Substitutions in a nanobody against TFB5

The target is general transcription and DNA repair factor IIH subunit TFB5 from Microstromatales incertae sedis: MRAIRSTLLTCDAALKQLLLSLEESRPNNARFVIEDLDETHLLVDSSMVDEIRSLLQEELDKNSWSLQEGA

The starting binder is a nanobody (VHH): QVQLVESGGGSVQAGGSLRLSCAASGNISSIYRLGWFRQAPGKEREGVAALIASSLTPYYADSVKGRFTVSLDNAKNTVYLQMNSLKPEDTALYYCAAALFLLDGEPLKEETYDYWGQGTQVTVSA

The two are predicted to dock like this:
Amino acid sequence: MRAIRSTLLTCDAALKQLLLSLEESRPNNARFVIEDLDETHLLVDSSMVDEIRSLLQEELDKNSWSLQEGA
Amino acid sequence: QVQLVESGGGSVQAGGSLRLSCAASGNISSIYRLGWFRQAPGKEREGVAALIASSLTPYYADSVKGRFTVSLDNAKNTVYLQMNSLKPEDTALYYCAAALFLLDGEPLKEETYDYWGQGTQVTVSA
Repeated sequence: MRAIRSTLLTCDAALKQLLLSLEESRPNNARFVIEDLDETHLLVDSSMVDEIRSLLQEELDKNSWSLQEGA
Repeated sequence: QVQLVESGGGSVQAGGSLRLSCAASGNISSIYRLGWFRQAPGKEREGVAALIASSLTPYYADSVKGRFTVSLDNAKNTVYLQMNSLKPEDTALYYCAAALFLLDGEPLKEETYDYWGQGTQVTVSA
């Protein structure tokens, strides 16, 4: 049995809240937050960093607030 | 998707200066960190400089401190690398990179960057 590797993730507060929201909708085997440290820091499962990137990228592309949506 | 396009590379004599540009396009509002990397022939790619986009806090490799300056022009969505007092050892292919967040407080670790440019060549002759 190996210890879970953790990585300190730093980002702005709005992005952190988005990540927490996205995690809440995931099943237990796809969760990635180990500890919520403060408004700009999360401790995450190191093995999930690539998936976190993908999830965040997809969500940011879907929720374009920019005027490009009208095009 | 974020696209990064480098420019400004070229040949210069030792002691000279060059300014590299990296134009960013796409969903760039998500970018937390911008960086410059380089790879010399026969060597591993190494971090050169990084910038936290919101605070403009710069980080530099020891080998370039005092000679190179990283900066961001928000109006043009362009990050620059001003390279002064160039040496032949600075000869390399230079890459621009961008990241959605900072991991473990290491702004120059290449594996933590999410988007990469195709590179621009800098050659410094003696």

Residues are numbered sequentially along each chain, without an antibody numbering scheme. All structures and effects on binding here are computed, from a model's judgment of the interface, and none is measured.

The site on the target combines a strand (T7, L8, L9, T10), the adjoining loop (C11, D12) and helical residues (L15, V49, I52, R53, L56, Q57, L60, D61, S64). The starting binder meets it mainly through CDR3. Binder F101 rests against target L9, R53 and L56, and binder L103 against T7 and L9. The binder's L102 and D104 form backbone hydrogen bonds with target T10 and L8, respectively, and its D114 forms a salt bridge with target R53. Outside CDR3, binder Y32 lies against target T10 and C11, and binder Q1 makes a backbone hydrogen bond to target D61.

Each mutant is built on the running best and compared with it, beginning with the starting binder. Substitution positions always refer to the binder.

Mutant 1. Consider L to I at position 100 and F to L at position 101, both in CDR3. Relative to the running best, the predicted affinity is lowered. Binder L100 only grazes target L15, L56 and Q57, whereas F101 is seated against L9, R53 and L56. The mutant has no reliable pose, so the loss cannot be traced to either substitution, and neither is kept.

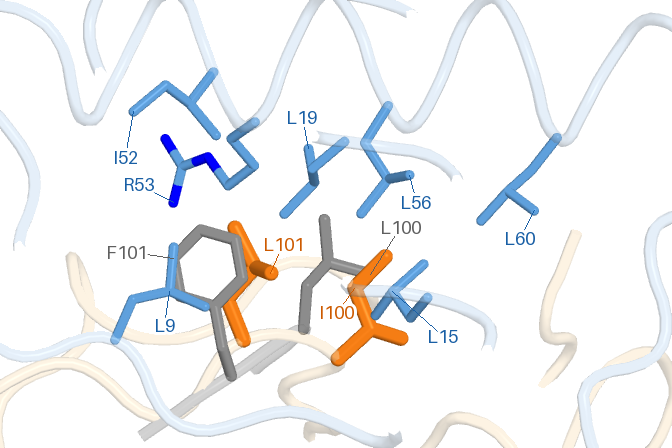
L to I at 100 and F to L at 101 near target L9, L15, R53 and L56, with old side chains gray, new ones orange and target residues blue. Dashes in these pictures mark polar contacts in a single prediction; the discussion ignores those that don't recur across predictions.

Mutant 2. If the binder undergoes N to R at position 27 and Y to G at position 32, both in CDR1, its complex is predicted to form less readily. Binder N27 brushes target L60 and D61, and Y32 covers T10 and C11. Glycine removes that ring and loosens the backbone, a plausible cost, but the mutant cannot be placed with confidence and the arginine may share the blame. Both are dropped.

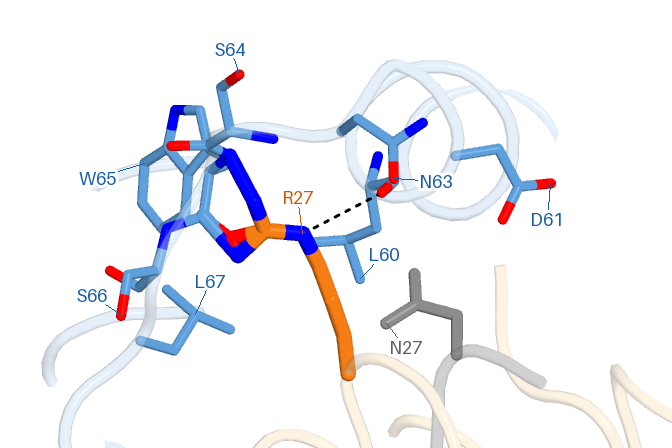
N to R at 27, near target L60, D61 and S64.

Mutant 3. After L to T at position 103 in CDR3, the binder is expected to bind about as before. The smaller threonine keeps target T7 but loses L9, and neighboring binder D104 loses its hold on T7 and L8. Meanwhile, binder F101 reaches target V49 and D114 gains a backbone hydrogen bond with Q57, which may compensate. The running best keeps its leucine.

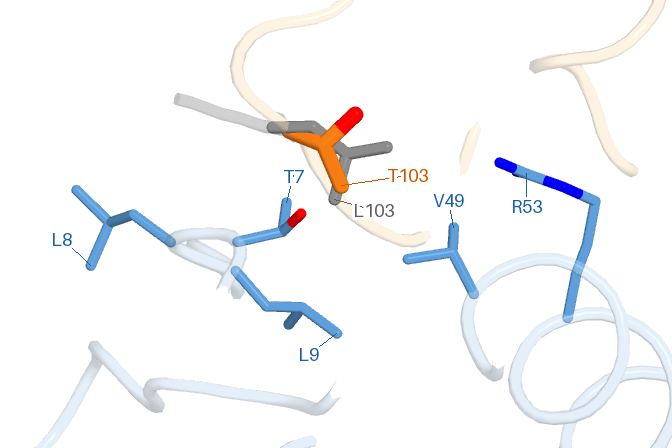
L to T at 103, near target T7, L8 and L9.

Mutant 4. In this model, L to F at position 100 with L to A at position 102 leaves the binder about as good at binding the target. The phenylalanine settles against target L56 and L60, where leucine made only glancing contacts. Alanine retains the hydrogen bond to target T10, as befits a bond between backbones. Neither substitution is carried forward.

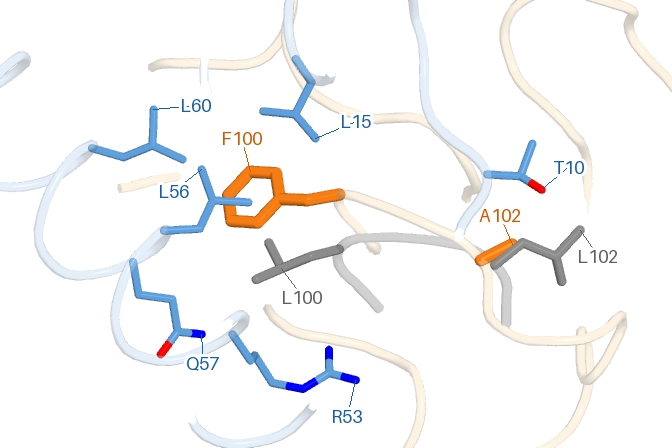
L to F at 100 and L to A at 102, near target T10, L56 and L60.

Mutant 5. With F to I at position 101, the binder is predicted to bind less tightly. No dependable pose emerges. The branched isoleucine may be too short to span target L9, R53 and L56 as the flat ring does, at least in this version of the binder. F101 stays.

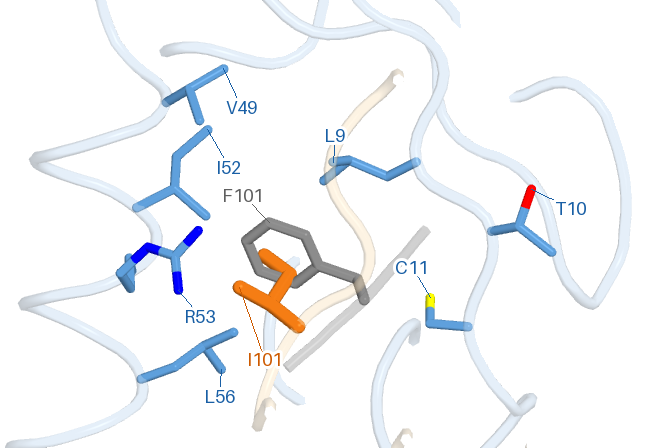
F to I at 101, near target L9, R53 and L56.

Mutant 6. Consider F to L at position 101 and D to Q at position 114, both in CDR3. The computed affinity falls, and the pose becomes uncertain. The pair removes both the ring that lies against target R53 and the negative charge that pairs with it. Either could matter, and both substitutions are discarded.

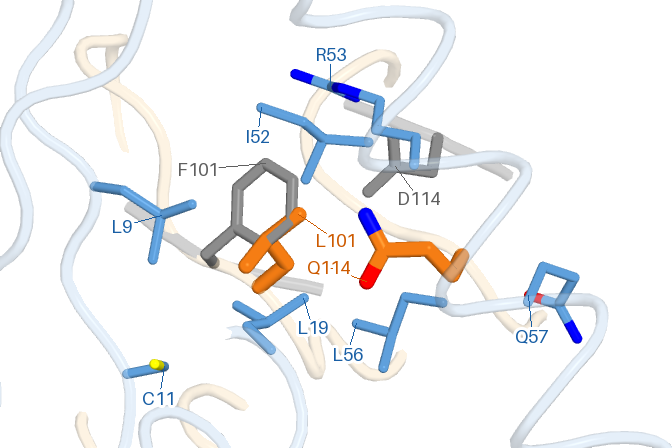
F to L at 101 and D to Q at 114, near target L9, R53, L56 and Q57.

Mutant 7. If the binder undergoes Y to L at position 115 in CDR3, the complex is expected to form less readily. Binder Y115 has only a slight contact with target Q57, and the mutant yields no trustworthy pose, so the contacts explain little. The tyrosine may help support the loop, and it is retained.

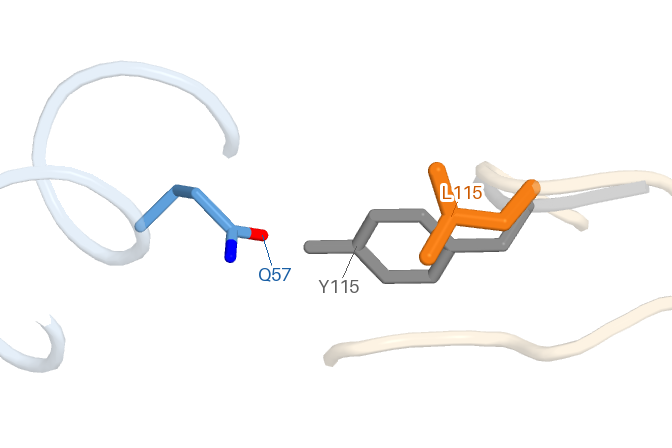
Y to L at 115 near target Q57, with the mutant laid onto the earlier design's pose.

Mutant 8. After L to E at position 100, the binder is predicted to bind more loosely. The leucine sits at the edge of a greasy patch that includes target L15 and L56. A carboxylate there would probably shed water without adequate compensation, though there is no firm pose to confirm this. L100 stays.

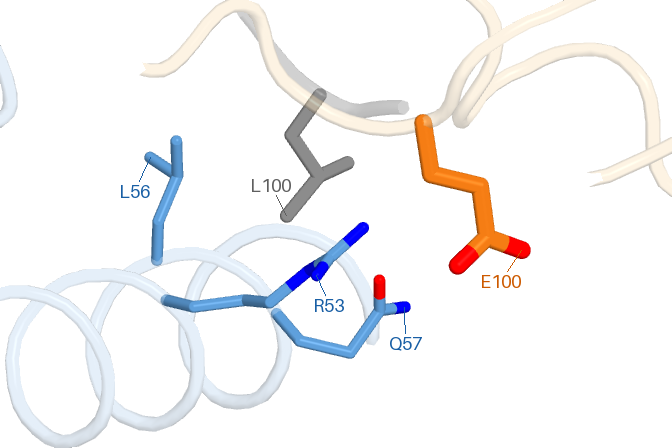
L to E at 100, near target R53, L56 and Q57.

Mutant 9. In this model, S to E at position 29 in CDR1 with D to G at position 114 leaves the binder worse at binding the target, with no settled pose. Binder S29 has no lasting target contact, while D114 pairs with target R53. Removing the acid is the more visible loss, but the effects are not separated. Neither substitution is kept.

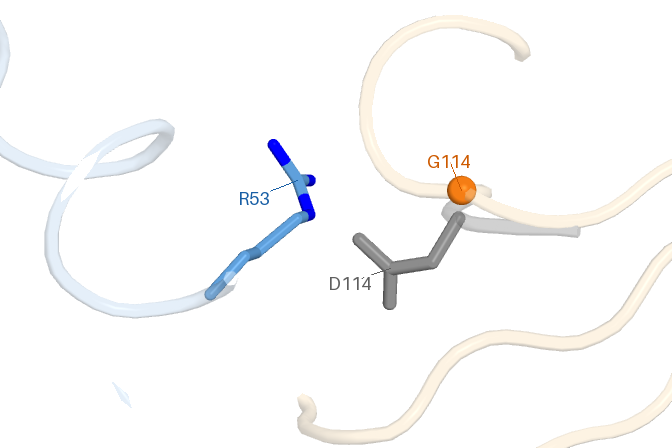
D to G at 114 near target R53, with the mutant laid onto the earlier design's pose.

Mutant 10. With D to E at position 114, the binder is predicted to bind more tightly. Glutamate preserves the packing and salt bridge with target R53 and also lies against Q57. Its extra methylene probably supplies useful reach while keeping the charge. This mutant becomes the running best.

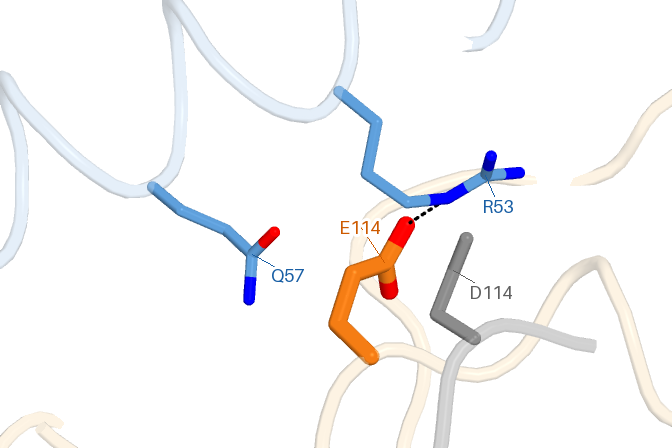
D to E at 114, near target R53 and Q57.

Mutant 11. Consider G to D at position 105 and E to D at position 114, both in CDR3. The predicted affinity drops sharply, and no reliable pose remains. The second substitution merely restores the starting aspartate, which was compatible with a bound pose, so suspicion falls on position 105. Binder G105 has no stable target contact but may permit a turn that aspartate disfavors. Both are rejected.

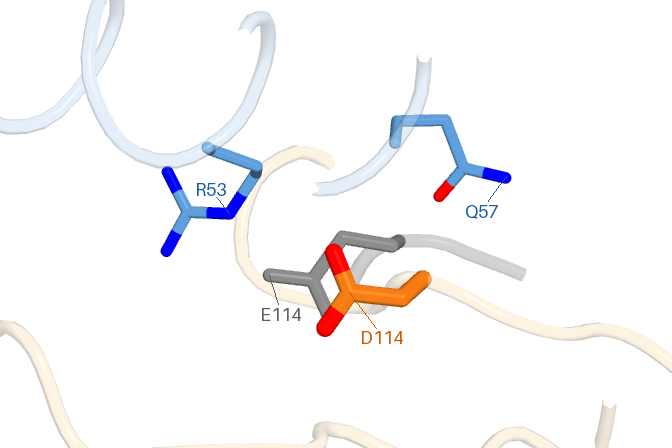
E to D at 114, near target R53 and Q57.

Mutant 12. If the binder undergoes G to T at position 26 in CDR1, the complex is predicted to form less readily. The glycine makes no regular contact, and threonine just skims target Q68. The pose shifts, bringing binder F101 against target C11. A branched side chain may constrain CDR1 unfavorably. G26 stays.

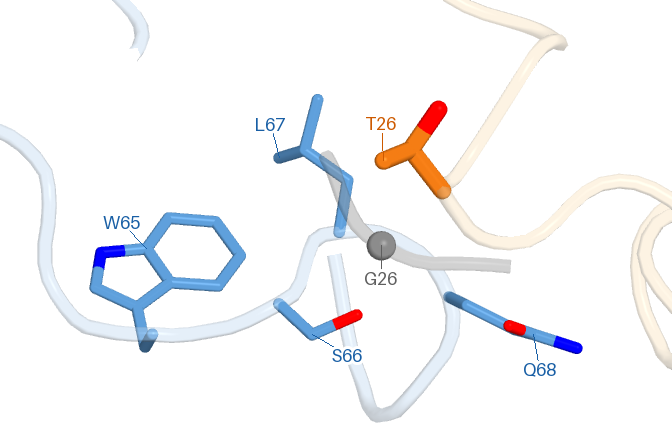
G to T at 26, near target W65, S66, L67 and Q68.

Mutant 13. After R to V at position 33 in CDR1 and A to T at position 53 in CDR2, the binder is expected to bind much more tightly. Neither position holds a steady target contact before or after, yet CDR3 engages differently. Binder F101 gains target I52, and binder E111 and T112 form backbone hydrogen bonds with target R53. Binder L103 leaves target L9, and E114 loses its salt bridge and its packing on Q57. The pair probably acts indirectly by reseating CDR3, and neither can be credited alone. Both enter the running best.

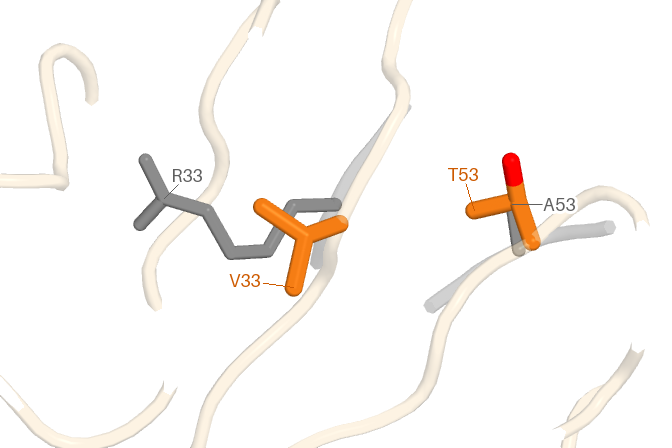
R to V at 33 and A to T at 53, with no target residue close enough to draw.

Mutant 14. In this model, L to I at position 100 with F to I at position 101 leaves binding about unchanged. Position 100 trades target L60 for L15 and keeps L56. Position 101 keeps L9 and gains C11 but gives up I52, R53 and L56, while binder E114 gains a hydrogen bond to target Q57. Since I101 fared worse in mutant 5, its effect evidently depends on the surrounding residues. Neither substitution is adopted.

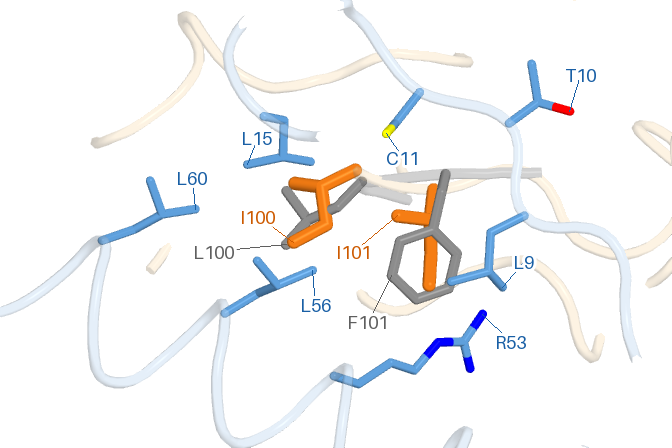
L to I at 100 and F to I at 101, near target L9, C11, L15 and L56.

Mutant 15. With L to Q at position 103 and D to H at position 104, both in CDR3, the binder is predicted to bind less tightly. Glutamine keeps target T7 but loses the nonpolar contact with V49. Histidine retains T7 and the backbone pairing with L8, but lacks the aspartate's side-chain hydrogen bond to the L8 backbone. Binder F101 picks up V49 and E114 regains its salt bridge, apparently without offsetting these losses. Both substitutions are dropped.

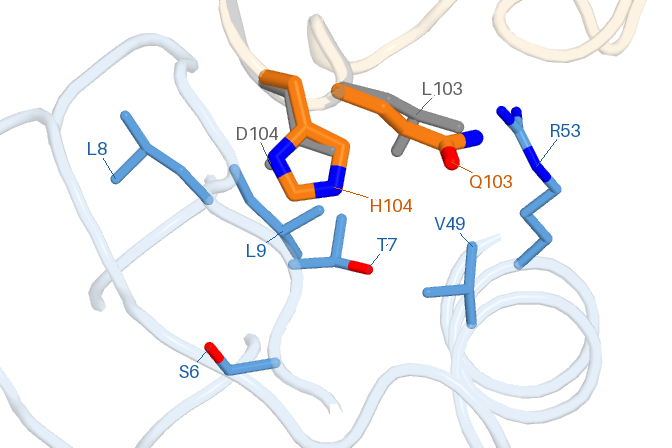
L to Q at 103 and D to H at 104, near target T7, L8 and V49.

Mutant 16. Consider Y to H at position 113 in CDR3. The predicted affinity is essentially unchanged. Either ring makes only marginal contact with target R53, so the exchange alters little at the interface. The running best keeps Y113.

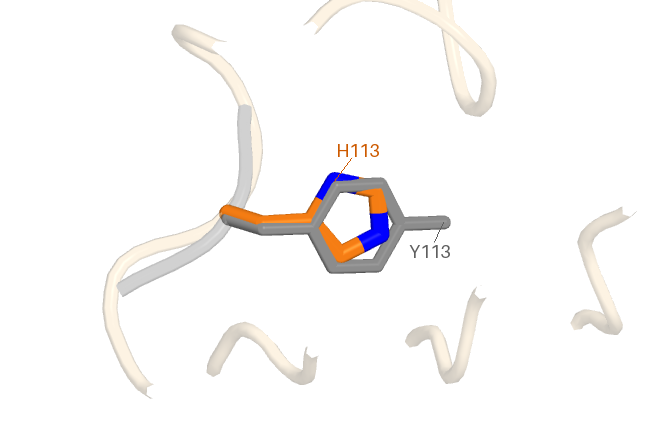
Y to H at 113, with no target residue close enough to draw.

Mutant 17. If the binder undergoes D to W at position 104 and Y to D at position 113, the complex is expected to form far less readily. There is no credible pose to inspect. Tryptophan may crowd target T7 and L8, where the small aspartate fitted, or losing the ring at 113 may unsettle CDR3. Neither is kept.

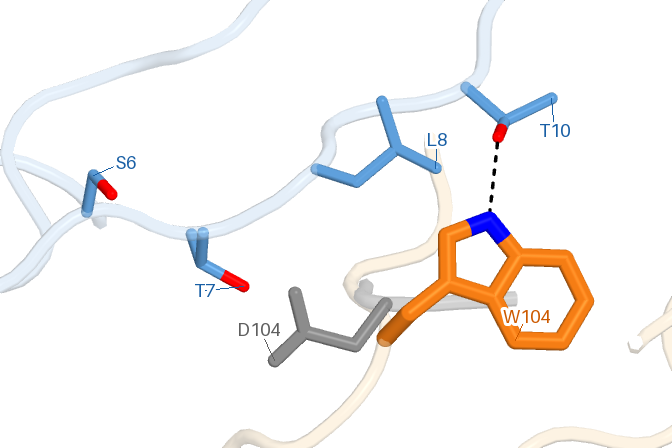
D to W at 104, near target S6, T7, L8 and T10.

Mutant 18. After P to T at position 107 and E to P at position 111, both in CDR3, the binder is predicted to bind more tightly. Position 107 makes no persistent target contact either way. Proline at 111 keeps the backbone hydrogen bond with target R53, necessarily through its carbonyl, and binder L100 loses target L60. These contacts do not explain the gain, though relocating a proline may favor the bound shape of the loop. Both substitutions are kept.

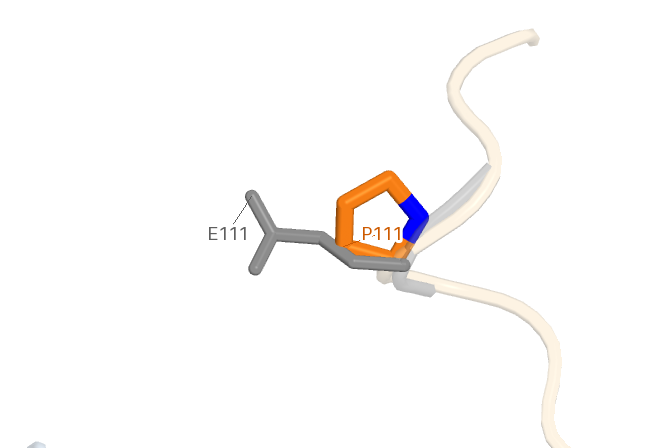
E to P at 111, with no target residue close enough to draw.

Mutant 18 is the best design overall: QVQLVESGGGSVQAGGSLRLSCAASGNISSIYVLGWFRQAPGKEREGVAALITSSLTPYYADSVKGRFTVSLDNAKNTVYLQMNSLKPEDTALYYCAAALFLLDGETLKEPTYEYWGQGTQVTVSA

It carries R to V at 33, A to T at 53, P to T at 107, E to P at 111 and D to E at 114. Its predicted binding is far better than the starting binder's, and its interface is modelled with confidence. In the final complex, binder E114 forms the salt bridge with target R53, Y115 packs against and hydrogen-bonds to Q57, and N27 does the same with L60, bonding to its backbone.

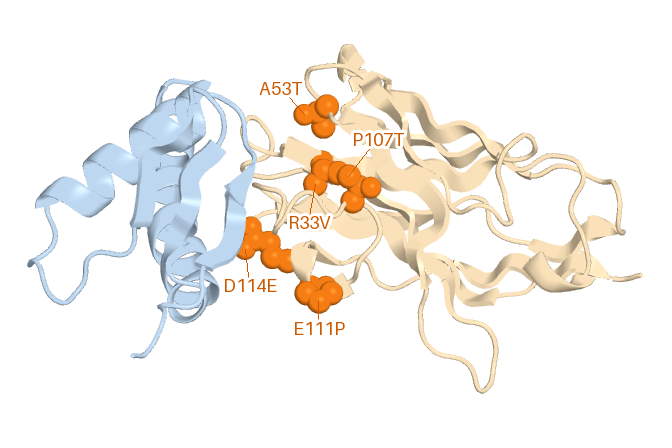
The whole final complex, with the target pale blue, the binder pale orange and side chains that differ from the start as orange spheres.

For this target, the predictions favor a CDR3 that pairs with the strand and covers the neighboring nonpolar surface. Binder positions 102 and 104 supply backbone hydrogen bonds to target T10 and L8, with the compact aspartate preferred at 104. Position 100 suits a hydrophobic side chain facing target L56. Phenylalanine is the most dependable choice at 101, against L9, I52, R53 and L56, although isoleucine passes in one setting. Leucine at 103 covers T7 and V49, and threonine is tolerated there in the starting binder. Target R53 is met by the binder's backbone at 111 and 112 and by an acid at 114, preferably glutamate, though the salt bridge is not present in every improved design. Binder Y32 and Y115 flank this core, and the pairs V33 with T53 and T107 with P111 appear to help indirectly.

The predictions argue against a negative charge at 100, leucine at 115, threonine in place of G26 and, probably, aspartate in place of G105. Removing the ring at 32, removing the acid at 114 and adding bulk at 104 also call for caution, although each is tested only alongside another substitution.